# Designing a nanobody against a Cytophagales DUF551 domain

This site asks a binder to handle several kinds of chemistry at once. The target, a DUF551 domain-containing protein from Cytophagales, presents a helical stretch in which leucines sit beside arginine and histidine, along with strands that offer both greasy side chains and backbone hydrogen-bonding groups. A nanobody has to cover nonpolar surface without burying polar atoms that have no partner.

Target sequence: MNQKASSINWINIRDQQPMGEIQVLAIGHQDEMLIGLCYRQGDGFNCKAESAILENVSHWLNLGELRSLLHLQRPDQ

Starting nanobody: QVQLQESGGGLVQAGGSLRLSCAASEHIPGVVALGWFRQAPGKEREFVAAIFADGVSTYYADSVKGRFTISRDNAKRTQYLQMSSLKPEDTAVYYCAAIPLTLGESTGTLYFYWGQGTQVTVSS

Structure prediction before any mutation:
Amino acid sequence: MNQKASSINWINIRDQQPMGEIQVLAIGHQDEMLIGLCYRQGDGFNCKAESAILENVSHWLNLGELRSLLHLQRPDQ
Amino acid sequence: QVQLQESGGGLVQAGGSLRLSCAASEHIPGVVALGWFRQAPGKEREFVAAIFADGVSTYYADSVKGRFTISRDNAKRTQYLQMSSLKPEDTAVYYCAAIPLTLGESTGTLYFYWGQGTQVTVSS
């Protein structure tokens, strides 16, 4: 078993909302996940992709940061 | 202990196709992405493709975009890499990965579970 840890910011949407049209990995209260654009809906936030909506987003991750970490993986040797 | 096992590698002529499979021995909680990486002799391991936890969002390295397709079957705990229009430059050991996220107070930690690798050789 070969694991390599990398840290990434996961942000409570009540503390900081994604700005503009940033694609994010949104995380719901039941650990549901969707990649899309977050927007305000009533007293909460949703995340919309082309064919799906995740309601009541709790946290989000910057998708660009996640993709960058995928490129930085060193050989598992 | 979680194990990932690749299959489907082999020798293929340029312009040909292969489908790689990767099966996980057990469920991995918190996976945010599944992916494929490759390593050619004398080179560092490089990213090839990822499919994210929503099951539809994908991300490809520029060198394979339009030729490779990643997919998954959650019921079988299996991910696939369909490779088409193969070139000699695609020759490498291909590794699958499962990428869980463990959440802390304000940061998460990404872990990489790696397979053992499968050889793909593309002849001219």
């Amino acid at each position: 078993m070969n694991q390599k840890a990398s840290s990434i910011n996961w942000i409570n949407i009540r503390d900081q909302q994604p700005m503009g049209e940033i694609q994010v990995l949104a995380i719901g209260h039941q650990d549901e996940m969707l990649i899309g654009l977050c927007y305000r809906q009533g007293d909460g936030f949703n995340c919309k992709a082309e064919s799906a909506i995740l309601e009541n987003v709790s946290h989000w991750l910057n998708l660009g940061e996640l993709r960058s970490l995928l490129h930085l993986q060193r050989p598992d040797q | 202990q979680v194990q990932l096992q690749e299959s489907g590698g082999g020798l293929v002529q340029a312009g040909g196709s292969l489908r790689l499979s990767c099966a996980a021995s057990e469920h991995i909680p918190g996976v945010v992405a599944l992916g494929w990486f490759r390593q050619a002799p004398g080179k560092e391991r490089e990213f090839v493709a990822a499919i994210f936890a929503d099951g539809v969002s994908t991300y490809y390295a520029d060198s394979v975009k339009g030729r490779f397709t990643i997919s998954r079957d959650n019921a079988k705990r299996t991910q696939y890499l369909q490779m088409s229009s193969l070139k000699p430059e695609d020759t490498a050991v291909y590794y699958c990965a499962a990428i869980p996220l463990t959440l802390g107070e304000s940061t998460g930690t990404l872990y990489f579970y790696w397979g053992q690798g499968t050889q793909v050789t593309v002849s001219s």

All structures and binding outcomes here come from a predictive model, not from experiments. Numbering runs sequentially along each chain and follows no antibody scheme. Every swap is in the nanobody, and each mutant is compared with the parent, meaning the best design up to that point.

## CDR2 against the target helix

With Y59→E in CDR2, the nanobody is expected to be a stronger binder. The tyrosine lies against target R67 and H71 and hydrogen-bonds to the histidine. Glutamate keeps all of this and adds a salt bridge to R67. The likely gain is that a positive charge on the helix now has a negative partner. This mutant becomes the parent.

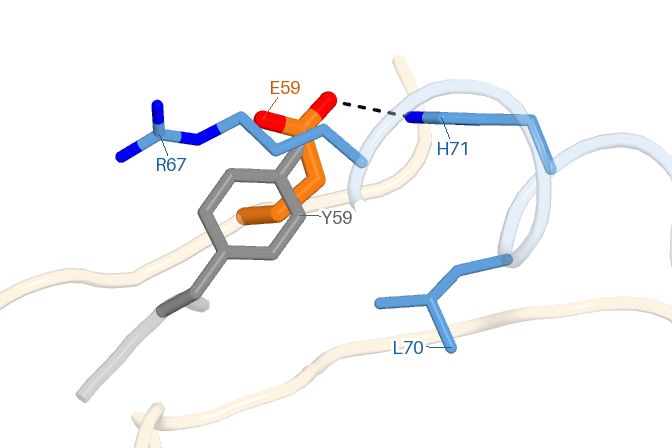
Y59→E beside target R67, L70 and H71, with the old side chain gray, the new one orange and target residues blue, as in all the close-ups. Throughout, dashed lines are the polar contacts of just the one model drawn; the text goes by what most predictions agree on, which may be fewer bonds.

E59→D gives what is expected to be a weaker binder. Aspartate still touches target R67 and H71 and holds the hydrogen bond to H71, but the salt bridge disappears. The charge is unchanged and the side chain is one methylene shorter, so reach appears to matter. The parent keeps E59.

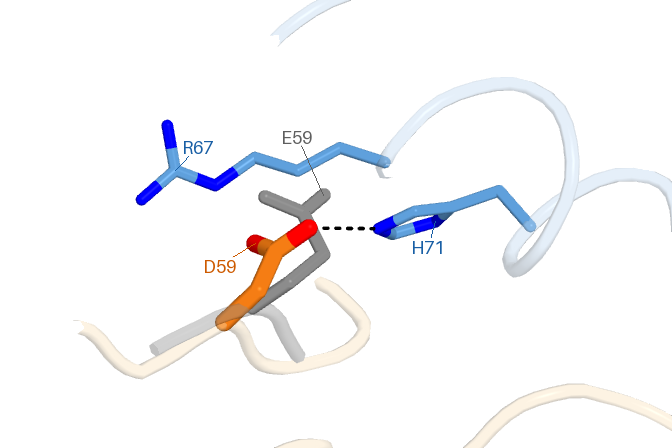
E59→D with target R67 and H71.

## CDR3 around the target tryptophan, and its CDR2 partners

The CDR3 swap E105→Q leaves predicted binding about where it was. Both side chains only graze target W10. With no charged partner in contact, the glutamate's charge probably contributes little, and the swap is not kept.

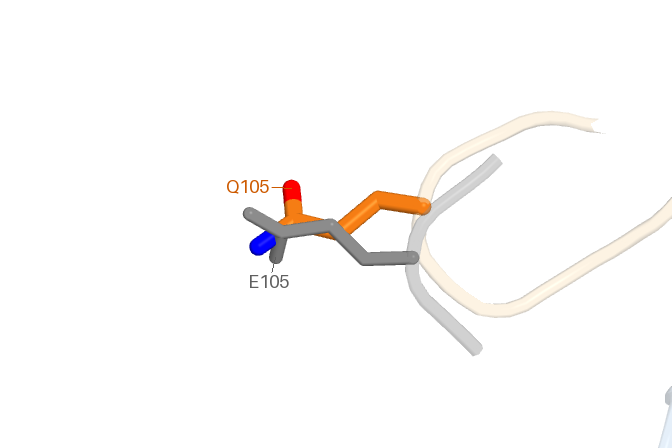
E105→Q, with no target residue near enough to draw.

The double mutant S57→N/L103→Y is expected to bind more strongly. In CDR2, serine 57 hardly reaches the target, whereas the longer asparagine hydrogen-bonds to target Q23 and R67 and rests against L63. In CDR3, tyrosine 103 covers the same target residues as leucine: W10, I27 and D31. The new hydrogen bonds are an attractive explanation, but this mutant cannot separate the two swaps. Both pass into the new parent.

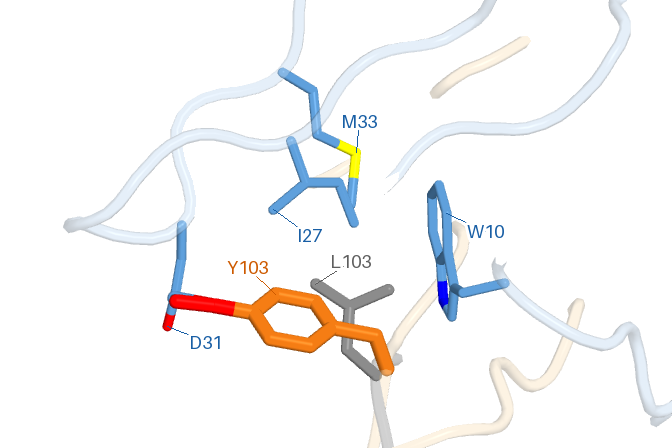
L103→Y among target W10, I27, D31 and M33.

For Y103→I, the prediction is essentially a tie. Isoleucine retains the contacts with target W10, I27 and D31 and also reaches M33. This suggests that the patch can be covered without an aromatic ring or a hydroxyl. Y103 stays.

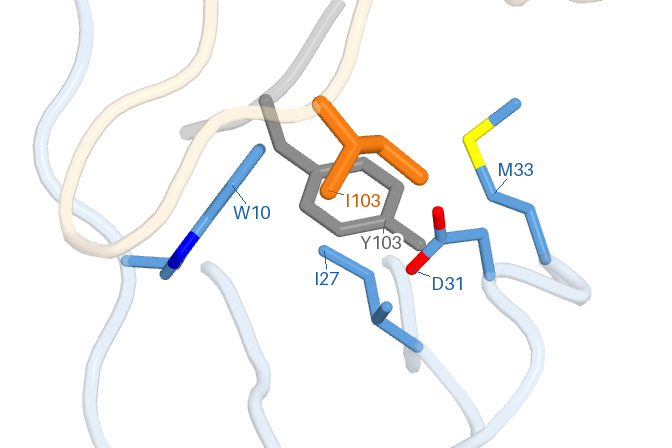
Y103→I with target W10, I27, D31 and M33.

Reverting two positions together, E59→Y/Y103→L, is expected to make a much weaker binder. Tyrosine 59 still leans on target R67, but loses the salt bridge and all contact with H71. Leucine 103 has the same neighbors as the tyrosine it replaces. The contacts therefore cast suspicion on position 59, though a double swap cannot settle the matter. The parent is unchanged.

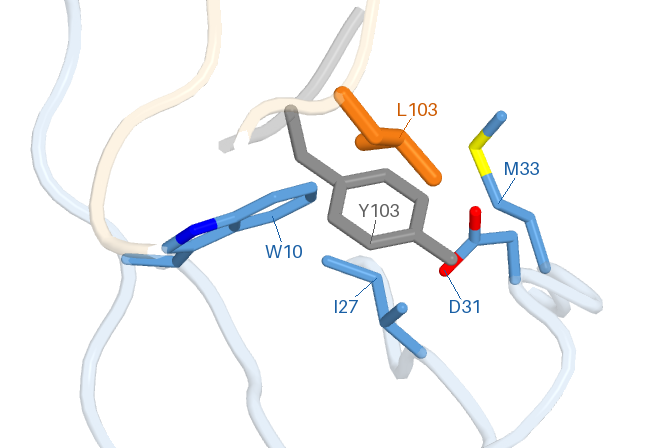
Y103→L with target W10, I27, D31 and M33.

## The CDR3 backbone and the target's hydrophobic face

F112→Y, toward the end of CDR3, is expected to bind about as well as the parent. The backbone hydrogen bond to target Q3 survives, while the packing against Q73 is lost. The added hydroxyl finds no hydrogen-bonding partner on the target, so it seems to be tolerated without earning anything. F112 remains.

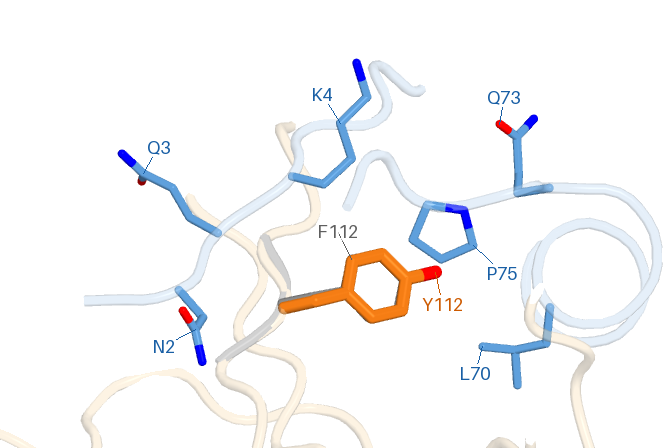
F112→Y near target N2, Q3, K4, L70, Q73 and P75.

No real change in affinity is predicted for L110→M, also in CDR3. Leucine touches target L66 and L69, and its backbone hydrogen-bonds to S6. The more flexible methionine keeps both leucine contacts and adds I8, but that backbone bond goes, as does the one from binder N57 to target Q23. Gains and losses may simply cancel, and the parent keeps leucine.

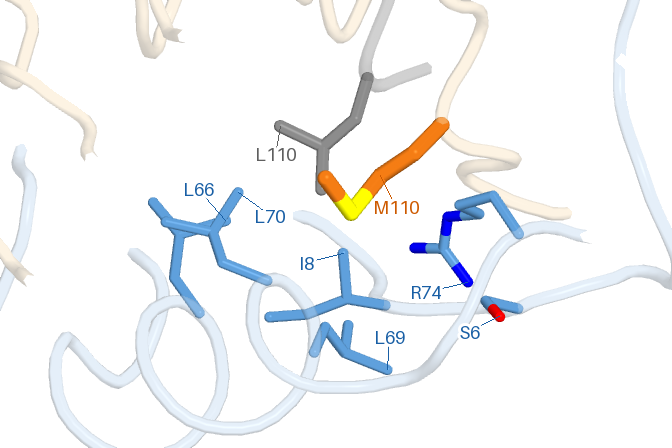
L110→M with target S6, I8, L66, L69, L70 and R74.

A far weaker binder is expected from F52→Q/G108→N. In the parent, F52 of CDR2 sits among target I35, L63, L66, R67 and L70, while G108 of CDR3 pairs its backbone with target I8. The model cannot place this mutant reliably, so there are no new contacts to read. A polar amide would be a poor substitute for a ring in such oily surroundings, and asparagine might crowd the space beside the strand. Either or both could be responsible, and neither is retained.

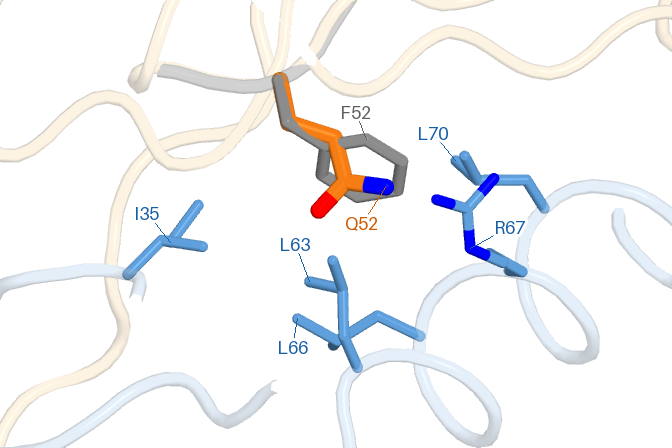
F52→Q laid onto the parent's pose, with target I35, L63, L66, R67 and L70.

S106→N in CDR3 comes out level with the parent in predicted binding. Both residues hydrogen-bond to target W10 from backbone to backbone, an interaction that plausibly cares little which of these small polar side chains is attached. Serine stays.

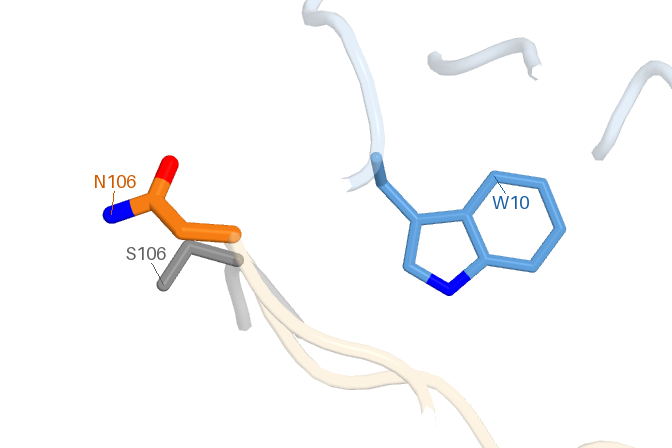
S106→N beside target W10.

The mutant L110→K is expected to be neither stronger nor weaker. The pose shifts, however: lysine leaves target L66 and L69, gives up the backbone bond to S6 and lies against D76 instead. Binder N57 also loses its hydrogen bonds, while binder V32 and A53 pick up nonpolar contacts. Since the complex rearranges, this tie is poor evidence that a charge fits where the leucine sits. L110 is kept.

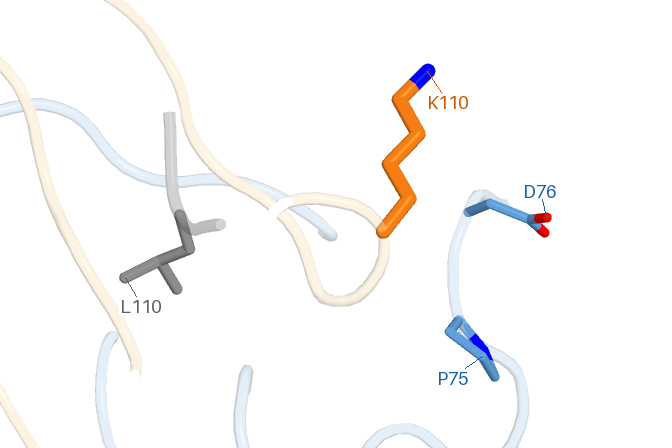
L110→K with target P75 and D76, the old binder laid onto the new pose.

## Where CDR2 and CDR3 meet the strands and helix

Predicted binding falls sharply with D54→S/T107→Q. In CDR2, aspartate 54 rests on target I35, whereas serine only brushes M33, L34 and I35. In CDR3, threonine and glutamine at 107 both make just glancing contact with the stretch around target N9. Binder N57 also loses its hold on target Q23 and L63. These modest changes do not clearly explain so large a drop or show which swap causes it. Both are dropped.

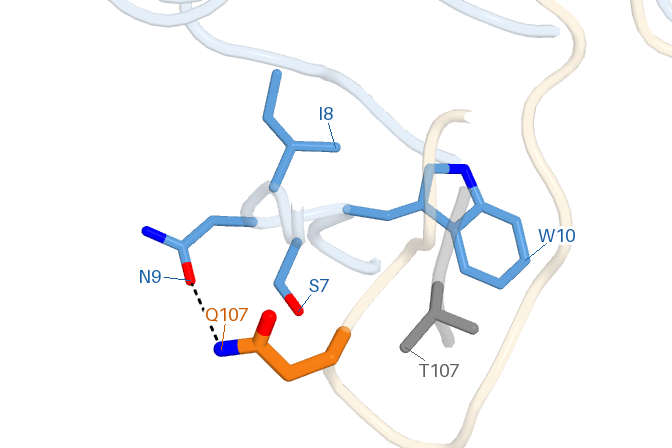
T107→Q alongside target S7, I8, N9 and W10.

A53→F in CDR2 is expected to produce a stronger binder. Alanine scarcely reaches target I35, but the phenyl ring spreads across L25, M33, L34 and I35. Burying this nonpolar strand surface probably outweighs two losses nearby, the contact of binder F52 with target L70 and the hydrogen bond from binder N57 to target Q23. F53 joins the parent.

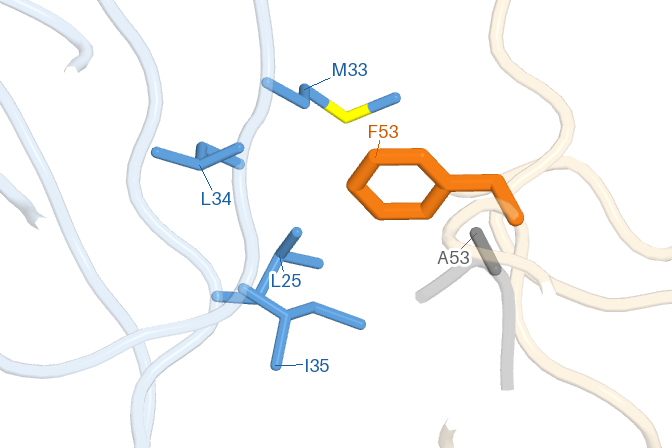
A53→F with target L25, M33, L34 and I35.

Made on its own in this parent, E59→Y is expected to be a much weaker binder. Tyrosine keeps the packing against target R67 and H71 and the hydrogen bond to H71. What goes is the salt bridge, along with a backbone hydrogen bond from binder T58 to R67. Taken with the aspartate result, this suggests that position 59 needs both a negative charge and the length to deliver it. E59 stays.

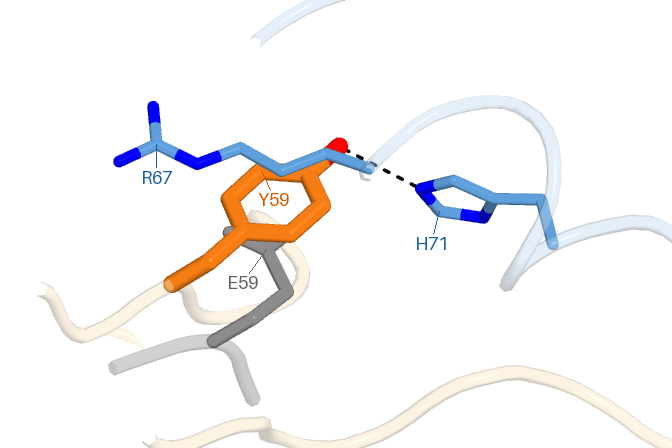
E59→Y with target R67 and H71.

The CDR3 pair P100→L/G108→A yields a binder that is expected to be stronger. Position 100 has no consistent target contact as either residue, although removing a proline could change how the loop sits. Alanine 108 preserves the backbone bond to target I8 and now packs against I8, W10 and L61, as if its methyl group fills a small hollow. Binder I99 and L101 also gain contacts with target L70 and L66, respectively. The credit cannot be divided between the swaps, and both are carried forward.

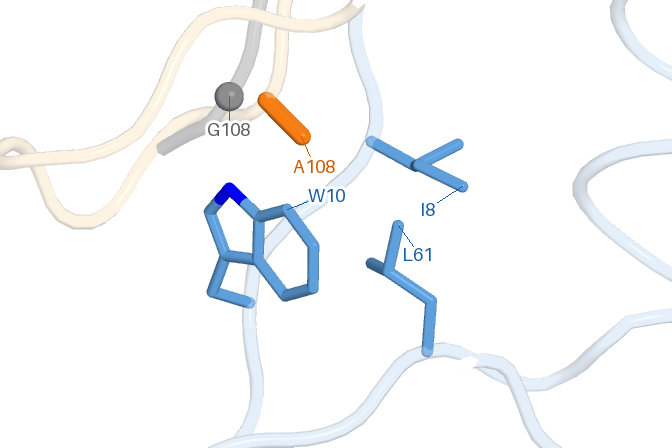
G108→A with target I8, W10 and L61.

With F53→P, expect a much weaker binder. Proline touches only target L25, leaving M33, L34 and I35 without the ring's cover, and its rigid backbone may also distort CDR2. The losses extend to CDR3, where A108 no longer packs against target I8 and L61, and L110 loses its backbone bond to S6. The parent keeps F53.

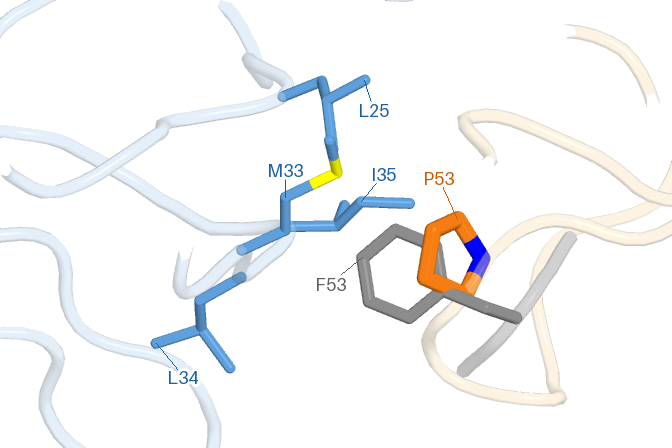
F53→P with target L25, M33, L34 and I35.

## What this target wants

The best design overall carries A53→F/S57→N/Y59→E/P100→L/L103→Y/G108→A. It is expected to be a far stronger binder than the starting nanobody, and its interface is modelled with confidence.

Final nanobody: QVQLQESGGGLVQAGGSLRLSCAASEHIPGVVALGWFRQAPGKEREFVAAIFFDGVNTEYADSVKGRFTISRDNAKRTQYLQMSSLKPEDTAVYYCAAILLTYGESTATLYFYWGQGTQVTVSS

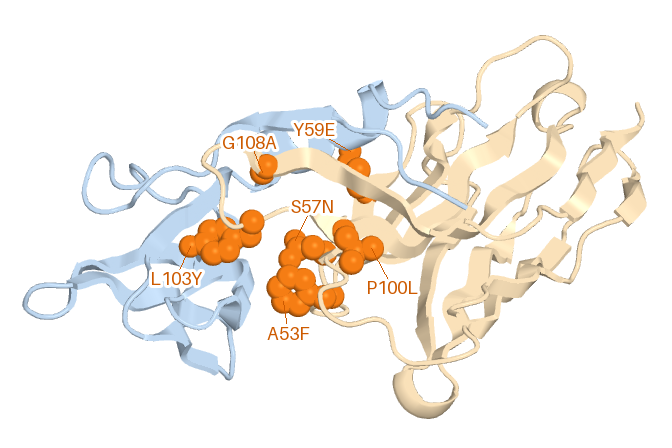
The final complex, with the target pale blue, the binder pale orange and side chains that differ from the start shown as orange spheres.

The predictions most clearly favor two CDR2 features, each supported by single swaps: glutamate at 59 to pair with target R67 while hydrogen-bonding to H71, and a large hydrophobic ring at 53 to cover target L25, M33, L34 and I35. Alongside them, binder F52 spans target I35 and the helix, and N57 hydrogen-bonds to R67, though neither is tested alone.

In CDR3, the favored design hydrogen-bonds to the backbone of target W10, I8 and S6 through binder positions 106, 108 and 110. It has a small nonpolar side chain at 108, introduced together with leucine at 100, and a bulky one at 103, where tyrosine and isoleucine do about equally well. Framework residues F37, R45, F47 and W114 extend the interface over the target's helix end and tail. The swaps tried at binder 105, 106, 110 and 112 offer no predicted gain.

The predictions argue against aspartate or tyrosine at 59, against proline at 53, and against the pairs F52→Q/G108→N and D54→S/T107→Q. They favor keeping the backbone pairing, covering the nonpolar strand surface and placing an acid where it can reach target R67.